Researcher: The target is a peptidoglycan-binding domain-containing protein from Streptomyces.

Target sequence: GSPSPSVSPSPGRSATSAGASTGSSAAGANEADDSRLVVPKTLRVGDDDPEVTELQLRLRQLGIYTGDIDQNFDDQVEQAVIVYQNTRGITKDKEEPGVYGLVTRQRLETETKEP

Starting minibinder sequence: NSLEEALKIAKKNEDSDPDLVARIIDKVAKKIEEEFPDNERIRYLVENVFYLVRQIQDPDKSPGKIRQFMKMLINAFEHLIEVVEEVREEEEDD

Modelled complex:
Amino acid sequence: GSPSPSVSPSPGRSATSAGASTGSSAAGANEADDSRLVVPKTLRVGDDDPEVTELQLRLRQLGIYTGDIDQNFDDQVEQAVIVYQNTRGITKDKEEPGVYGLVTRQRLETETKEP
Amino acid sequence: NSLEEALKIAKKNEDSDPDLVARIIDKVAKKIEEEFPDNERIRYLVENVFYLVRQIQDPDKSPGKIRQFMKMLINAFEHLIEVVEEVREEEEDD
């Protein structure tokens, strides 16, 4: 027993606090700094963009997108975005219906796995 | 297994009787919601289904829109069933 504050009443947990170090993940910090200048695109019907592919795949994970994975933000993508927004309480004061902006993207990326 | 039977009926009648399909899926989704009231994943999937049912039941929707929403509804319902069966299997792992 050390006389430090660690003598306070912690019942004998055999938890491996030595594994709490996160040093192995520090290598990515510079990459995050470079990307802070890049604003994710707002996507809407008519867009043909690689980011639409990711959107299509995430909407498919939720069972609400049935179209092709083809980078084309068409009516089917727009309708799936509207369904997502309505069922998650993303109202028009937060984001334009059918538009995949930062609010909708942040919620969808939290709920789905990266494809 | 009544979920797969409901899905088969829905797929069989998808084109010919959208109102029947919507009513069947609505009833099944309500029972699923009652069966799993605390499951957040199921709750969100059920909400997708309810929204789509309401779009199909809107008398002002064009036939083209009804067909679009019906495809989405069948897919959403199939996905909901898959998740329900997954959750039930987790509960049977005793």
């Amino acid at each position: 027993g050390s006389p430090s504050p660690s003598v306070s009443p912690s019942p004998g947990r055999s938890a491996t606090s030595a594994g709490a170090s996160t040093g192995s993940s520090a290598a990515g910090a510079n990459e995050a700094d470079d990307s802070r200048l890049v604003v994710p695109k707002t996507l809407r019907v008519g867009d043909d963009d690689p980011e639409v592919t990711e959107l299509q795949l995430r909407l498919r994970q939720l069972g609400i997108y049935t179209g092709d994975i083809d980078q084309n933000f068409d009516d089917q993508v727009e309708q799936a975005v509207i369904v997502y927004q309505n069922t998650r309480g993303i109202t028009k004061d937060k984001e334009e219906p059918g538009v995949y902006g930062l609010v909708t993207r942040q919620r969808l990326e939290t709920e789905t796995k990266e494809p | 297994n009544s979920l797969e039977e409901a899905l088969k009926i829905a797929k069989k009648n998808e084109d010919s009787d959208p109102d029947l399909v919507a009513r069947i899926i609505d009833k099944v989704a309500k029972k699923i919601e009652e069966e799993f009231p605390d499951n957040e994943r199921i709750r969100y999937l059920v909400e997708n289904v309810f929204y789509l049912v309401r779009q199909i039941q809107d008398p002002d929707k064009s036939p083209g829109k009804i067909r679009q929403f019906m495809k989405m509804l069948i897919n959403a319902f199939e996905h909901l069933i898959e998740v329900v069966e997954e959750v039930r299997e987790e509960e049977e792992d005793d």

All structures and binding effects here are computed predictions, not experimental measurements.

What happens when the binder takes L45W and K71E together?

Modeller: The pair is expected to reduce affinity sharply. In the starting binder, Leu45 on helix 3 grazes target Leu62, and Lys71 on helix 4 grazes target Thr66. The new design cannot be placed reliably on the target. Tryptophan adds considerable bulk and glutamate reverses a charge, so either could be responsible. The starting binder remains the parent sequence, the best so far and the basis for the next substitution.

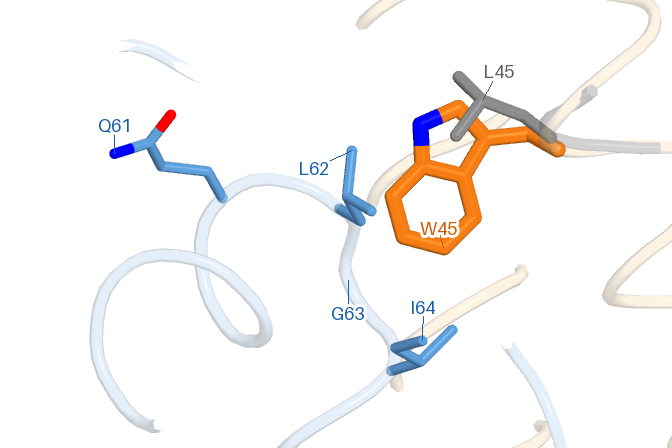
L45W, laid onto the earlier design's pose near target Gln61, Leu62, Gly63 and Ile64, with the old side chain gray, the new one orange and target residues blue. In every panel, a dashed line is a polar contact in that particular model; only those that persist from model to model count as bonds in the text.

Researcher: What about K65M, on helix 4?

Modeller: It is predicted to destabilize the complex. Binder Lys65 lightly touches target Gln79, whereas the methionine design has no dependable binding arrangement. Losing a charged group beside a polar amide may matter, though so faint a contact explains little. Lys65 stays.

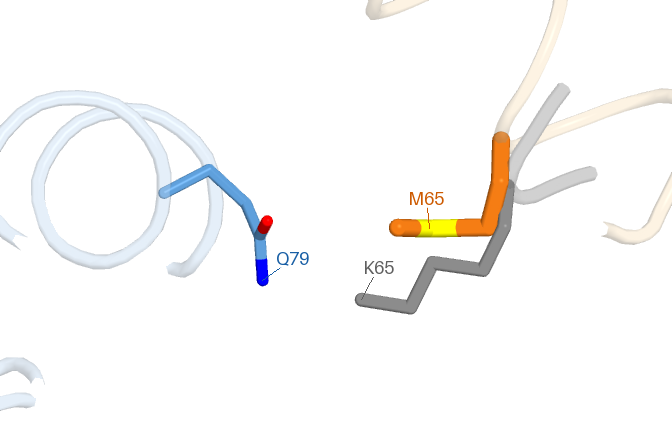
K65M beside target Gln79.

Researcher: How does the design with L52F and Q68N fare?

Modeller: These substitutions are expected to reduce affinity, and neither is kept. Binder Leu52, on helix 3, just reaches target Val83, while Gln68 on helix 4 has no consistent partner. After the change, the binding geometry is uncertain. An aromatic ring may fit poorly near Val83, but its effect cannot be separated from that of shortening residue 68.

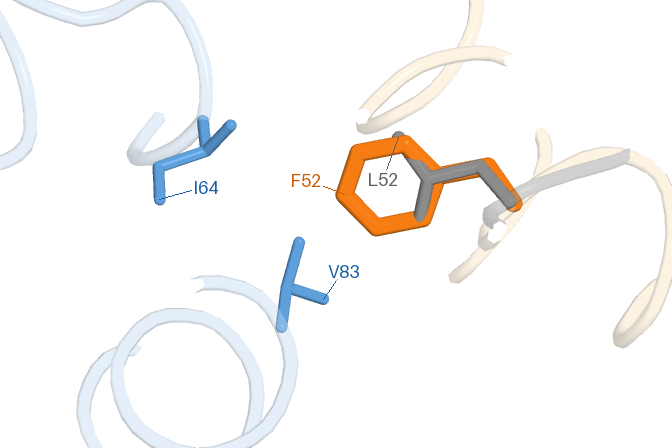
L52F, laid onto the earlier design's pose, with target Ile64 and Val83.

Researcher: And Y51W, exchanging one aromatic residue for another on helix 3?

Modeller: Tryptophan is predicted to destabilize the complex. Binder Tyr51 rests against target Val83, Asn86 and Thr87 and hydrogen-bonds to Asn86. No convincing placement emerges with Trp51. Its larger ring system lacks a hydroxyl and probably cannot reproduce that combination of fit and polar contact, so tyrosine remains.

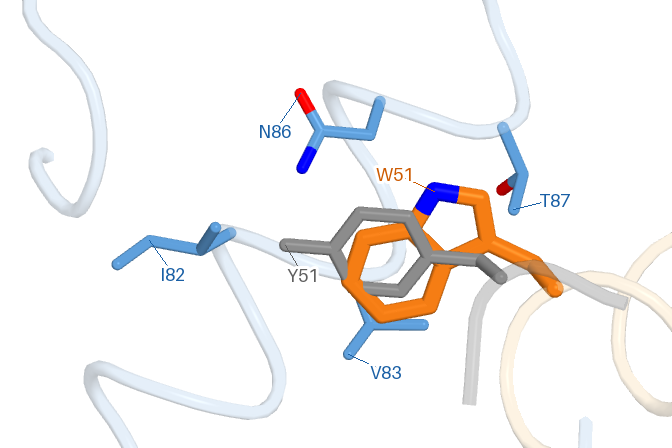
Y51W with target Ile82, Val83, Asn86 and Thr87.

Researcher: What does N48H do, a turn earlier on that helix?

Modeller: It is expected to reduce affinity. Binder Asn48 lies against target Ile64 and hydrogen-bonds to target Thr87 and Arg88. Histidine can also form hydrogen bonds, but its rigid ring may be the wrong shape for this space. That is an inference, since its own contacts cannot be assigned. The parent sequence is unchanged.

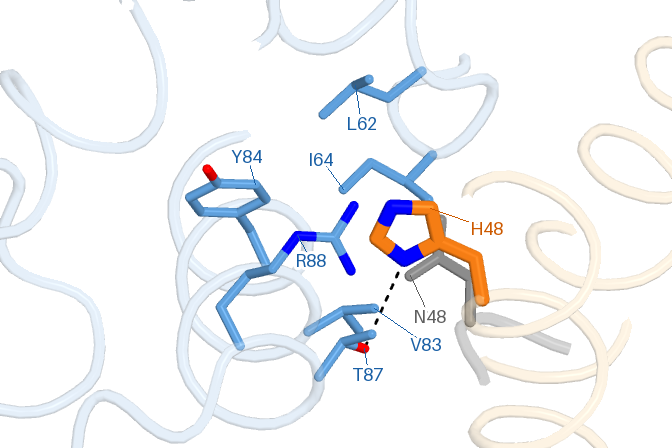
N48H among target Leu62, Ile64, Val83, Tyr84, Thr87 and Arg88.

Researcher: What about N48I?

Modeller: Isoleucine is expected to enhance affinity. It gives up the asparagine's hydrogen bonds and nestles against target Leu62, Ile64 and Thr87. Nearby, binder Glu47 gains a salt bridge to target Arg88. This largely nonpolar patch seems to reward a well-fitted hydrocarbon side chain more than a polar one. The N48I design becomes the parent sequence.

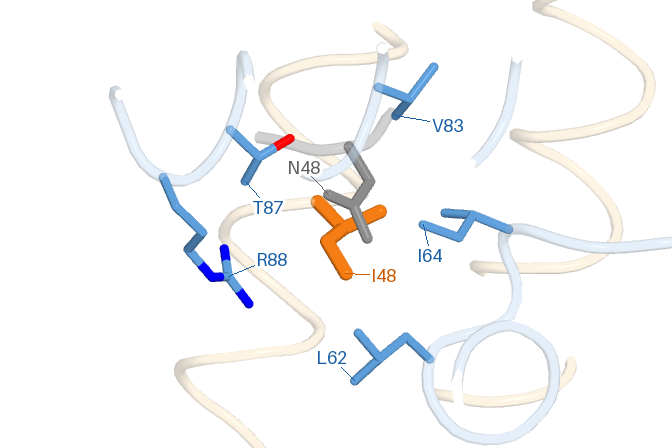
N48I among target Leu62, Ile64, Val83, Thr87 and Arg88.

Researcher: What follows from combining I48M with N75E?

Modeller: Together they are predicted to destabilize the complex severely, and both are dropped. In the parent sequence, Ile48 occupies that nonpolar patch, while Asn75 on helix 4 hydrogen-bonds to the backbone of target Gly63 and leans on target Thr66. The new design has no trustworthy bound position. Methionine is longer and more flexible than isoleucine, and glutamate brings a charge toward the target backbone, so either could disrupt the fit.

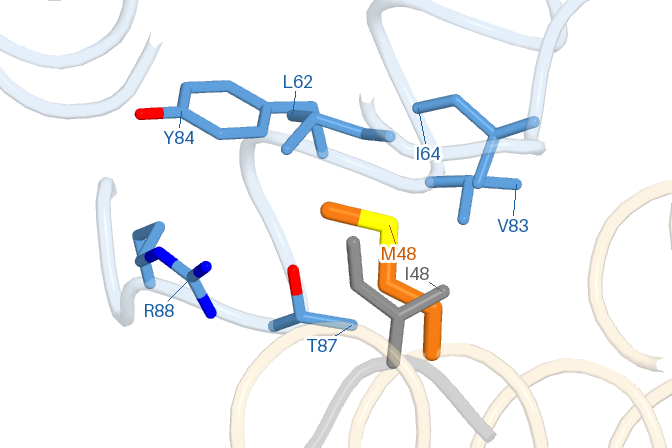
I48M with target Leu62, Ile64, Val83, Tyr84, Thr87 and Arg88.

Researcher: And I48L by itself?

Modeller: It is expected to reduce affinity greatly. Binder Ile48 meets target Leu62, Ile64 and Thr87, but with leucine the interface is unresolved. The two residues are isomers, so size and hydrophobicity alone cannot account for the difference. Isoleucine branches at the beta carbon and leucine one carbon farther out, which suggests that this site is sensitive to shape. Ile48 is retained.

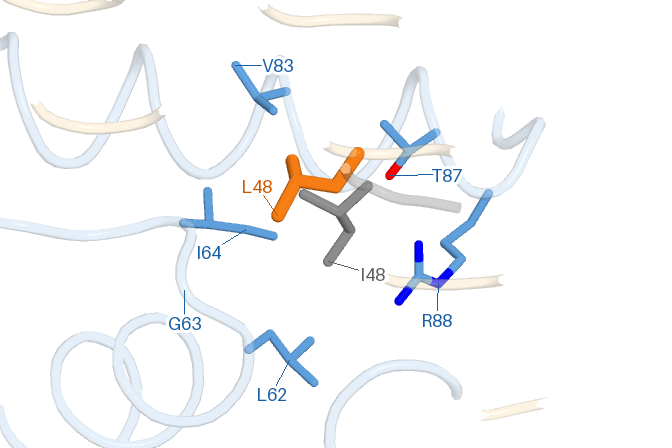
I48L with target Leu62, Gly63, Ile64, Val83, Thr87 and Arg88.

Researcher: On helix 4, what is the effect of A76T?

Modeller: This substitution is predicted to stabilize the complex. Binder Ala76 makes a backbone-to-backbone hydrogen bond with target Gly63. Thr76 hydrogen-bonds to the backbone of target Leu62 and sits against Gly63. Glycine leaves the main chain accessible, which plausibly suits a small side chain offering both a hydroxyl and a methyl group. A76T joins the parent sequence.

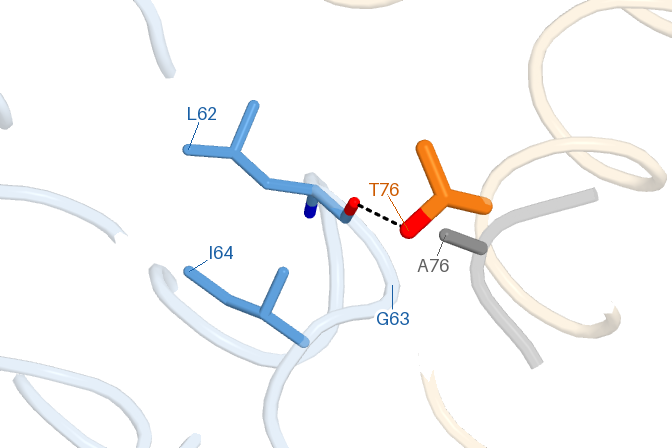
A76T beside target Leu62, Gly63 and Ile64.

Researcher: How about H79V, a turn farther along?

Modeller: Valine is expected to enhance affinity and is carried forward. Although binder His79 hydrogen-bonds to the backbone of target Gln61 in the starting design, in the parent sequence it only brushes target Arg60, Gln61 and Gly63. Val79 does the same. A smaller side chain may be easier to accommodate here, but the contacts do not explain the gain.

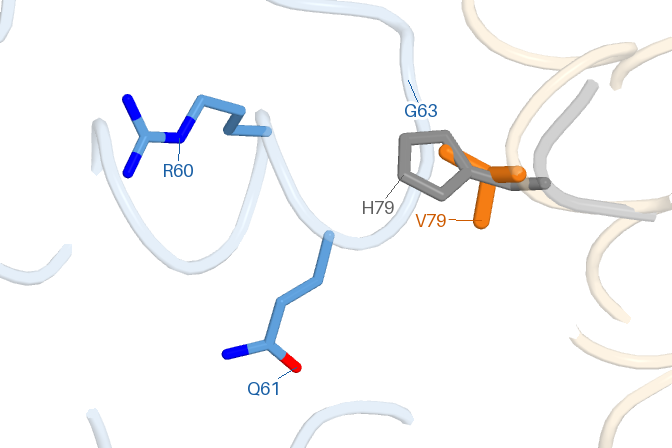
H79V near target Arg60, Gln61 and Gly63.

Researcher: What do Y44L and E47D do together on helix 3?

Modeller: They are predicted to stabilize the complex. Binder Tyr44 touches target Glu111 and makes a backbone hydrogen bond to target Arg88. Leu44 instead fits against target Leu62, Arg88 and Glu111. Binder Asp47 preserves the salt bridge that Glu47 makes with Arg88, while binder Tyr51 loses its contact with target Thr87. Leucine may cover the nonpolar patch better, but the shorter acid could contribute too. Both enter the parent sequence.

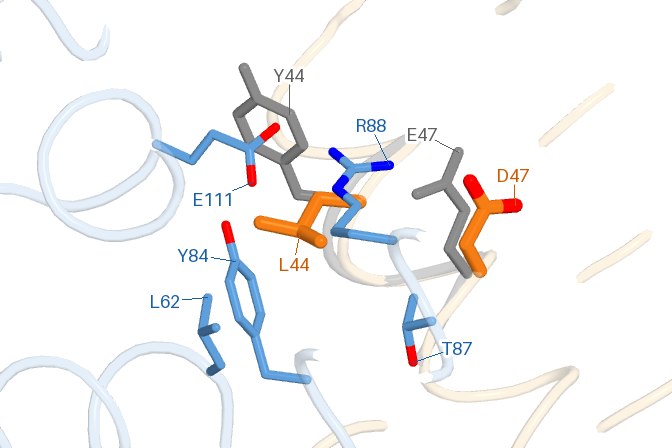
Y44L and E47D, with the old binder laid onto the new pose, near target Leu62, Tyr84, Thr87, Arg88 and Glu111.

Researcher: What about E4N, on helix 1?

Modeller: Predicted affinity is essentially unchanged. Neither Glu4 nor Asn4 of the binder has a lasting contact with the target, consistent with a position outside the interface. The parent sequence keeps glutamate.

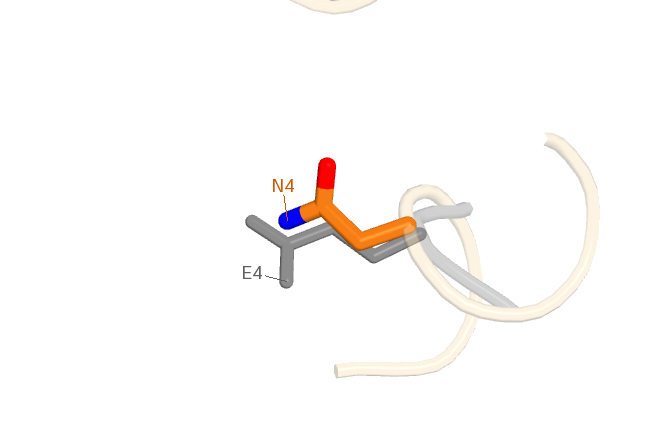
E4N, with no target residue close enough to be drawn.

Researcher: And the design carrying N39L and I48W?

Modeller: That combination is predicted to destabilize the complex drastically, so it is set aside. Binder Asn39 lies in a loop with no regular target partner, whereas Ile48 now contacts target Leu62 and Thr87. With both replaced, the binder's position is unclear. Crowding by tryptophan would fit the shape sensitivity of position 48, although an effect of leucine on the loop cannot be excluded.

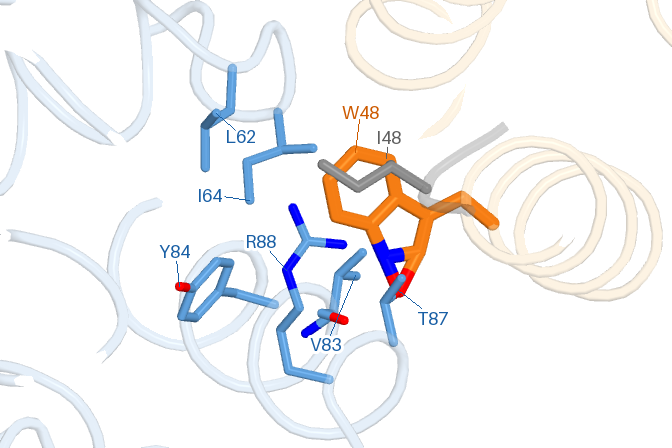
I48W among target Leu62, Ile64, Val83, Tyr84, Thr87 and Arg88.

Researcher: How do K65I and M72I on helix 4 compare with the parent sequence?

Modeller: They are expected to leave affinity about the same. Binder Lys65 now hydrogen-bonds to target Gln79, a contact that Ile65 lacks. Binder Met72 spans target Ile64, Gln79 and Val83, and Ile72 keeps Ile64 and Gln79. Elsewhere, binder Ile48 gains contact with target Ile64, binder Asn75 no longer rests against target Gly63, and binder Arg41 is no longer close to the like charge of target Lys113. Gains and losses may cancel. Neither substitution is adopted.

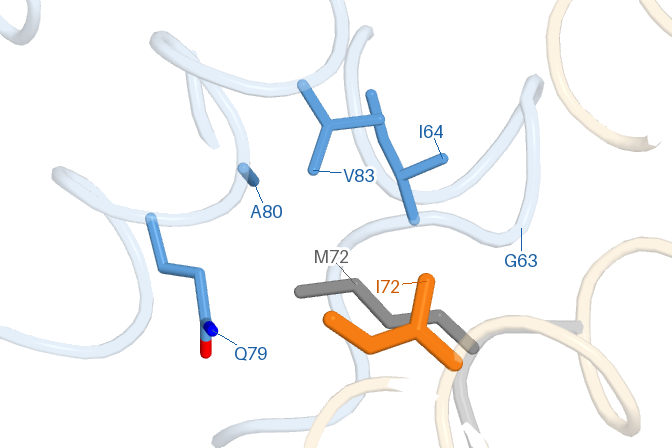
M72I with target Gly63, Ile64, Gln79, Ala80 and Val83.

Researcher: What does E89A do, toward the end of helix 4?

Modeller: The predicted stability of the complex hardly shifts. Binder residue 89 makes no persistent target contact as either glutamate or alanine, and the parent sequence stays as it is.

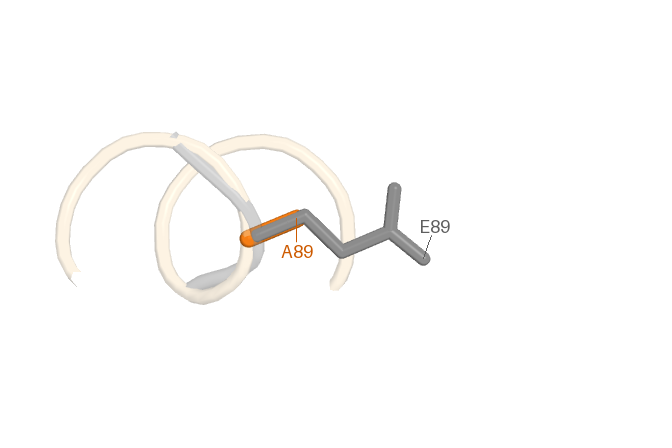
E89A, with no target residue near enough to show.

Researcher: And R43Q on helix 3 with E92A on helix 4?

Modeller: The pair is expected to enhance affinity, and both are kept. Neither binder position engages the target consistently, before or after, so the contacts offer no explanation. Alanine favors helices, and removing charges could alter the binder's own electrostatics, but these are only possibilities, and neither substitution can be credited alone.

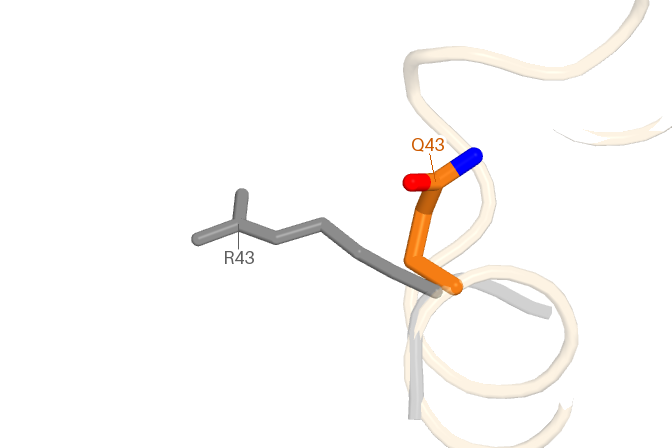
R43Q, with no target residue within drawing range.

Researcher: Which design is best overall?

Modeller: The one carrying R43Q, Y44L, E47D, N48I, A76T, H79V and E92A. Together these are expected to enhance affinity greatly over the starting binder, and the interface is modelled with confidence.

Final sequence: NSLEEALKIAKKNEDSDPDLVARIIDKVAKKIEEEFPDNERIQLLVDIVFYLVRQIQDPDKSPGKIRQFMKMLINTFEVLIEVVEEVREEEADD

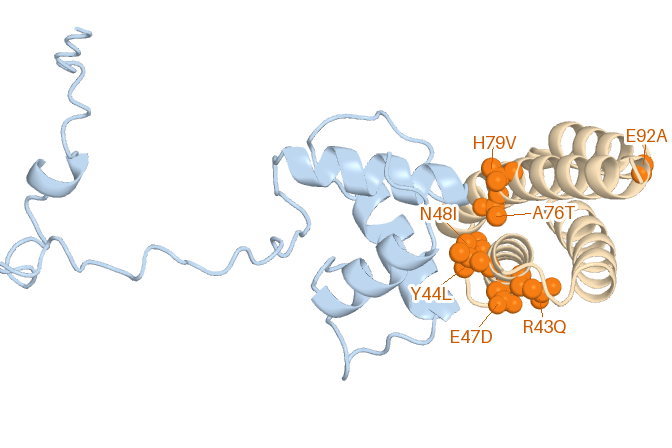
The whole final complex, with the target pale blue, the binder pale orange and side chains that differ from the start as orange spheres.

Researcher: What does this target want from a binder?

Modeller: The predictions favor closely fitted nonpolar side chains on helices 3 and 4, bordered by polar contacts. On binder helix 3, that means isoleucine at 48 against target Leu62 and Thr87, leucine at 44 reaching target Leu62, Arg88 and Glu111, and an acid at 47 paired with Arg88. Binder Tyr51 adds a ring against target Val83 and a hydrogen bond to Asn86, while binder Leu45 and Leu52 cover target Leu62 and Val83, respectively.

On helix 4, they favor small polar residues, Asn75 and Thr76, that hydrogen-bond to the target backbone around Leu62 and Gly63, with valine preferred to histidine at 79. Binder Met72 lies across target Ile64, Gln79 and Val83, and binder Lys65 and Gln68 also meet Gln79.

The predictions disfavor histidine or leucine at binder position 48, tryptophan at 51 and methionine at 65. Larger residues at 45, 48 and 52, acids at 71 and 75, Asn68 and Leu39 are also suspect, though that evidence comes only from paired substitutions. At the center of this interface, side-chain shape appears to matter as much as hydrophobicity.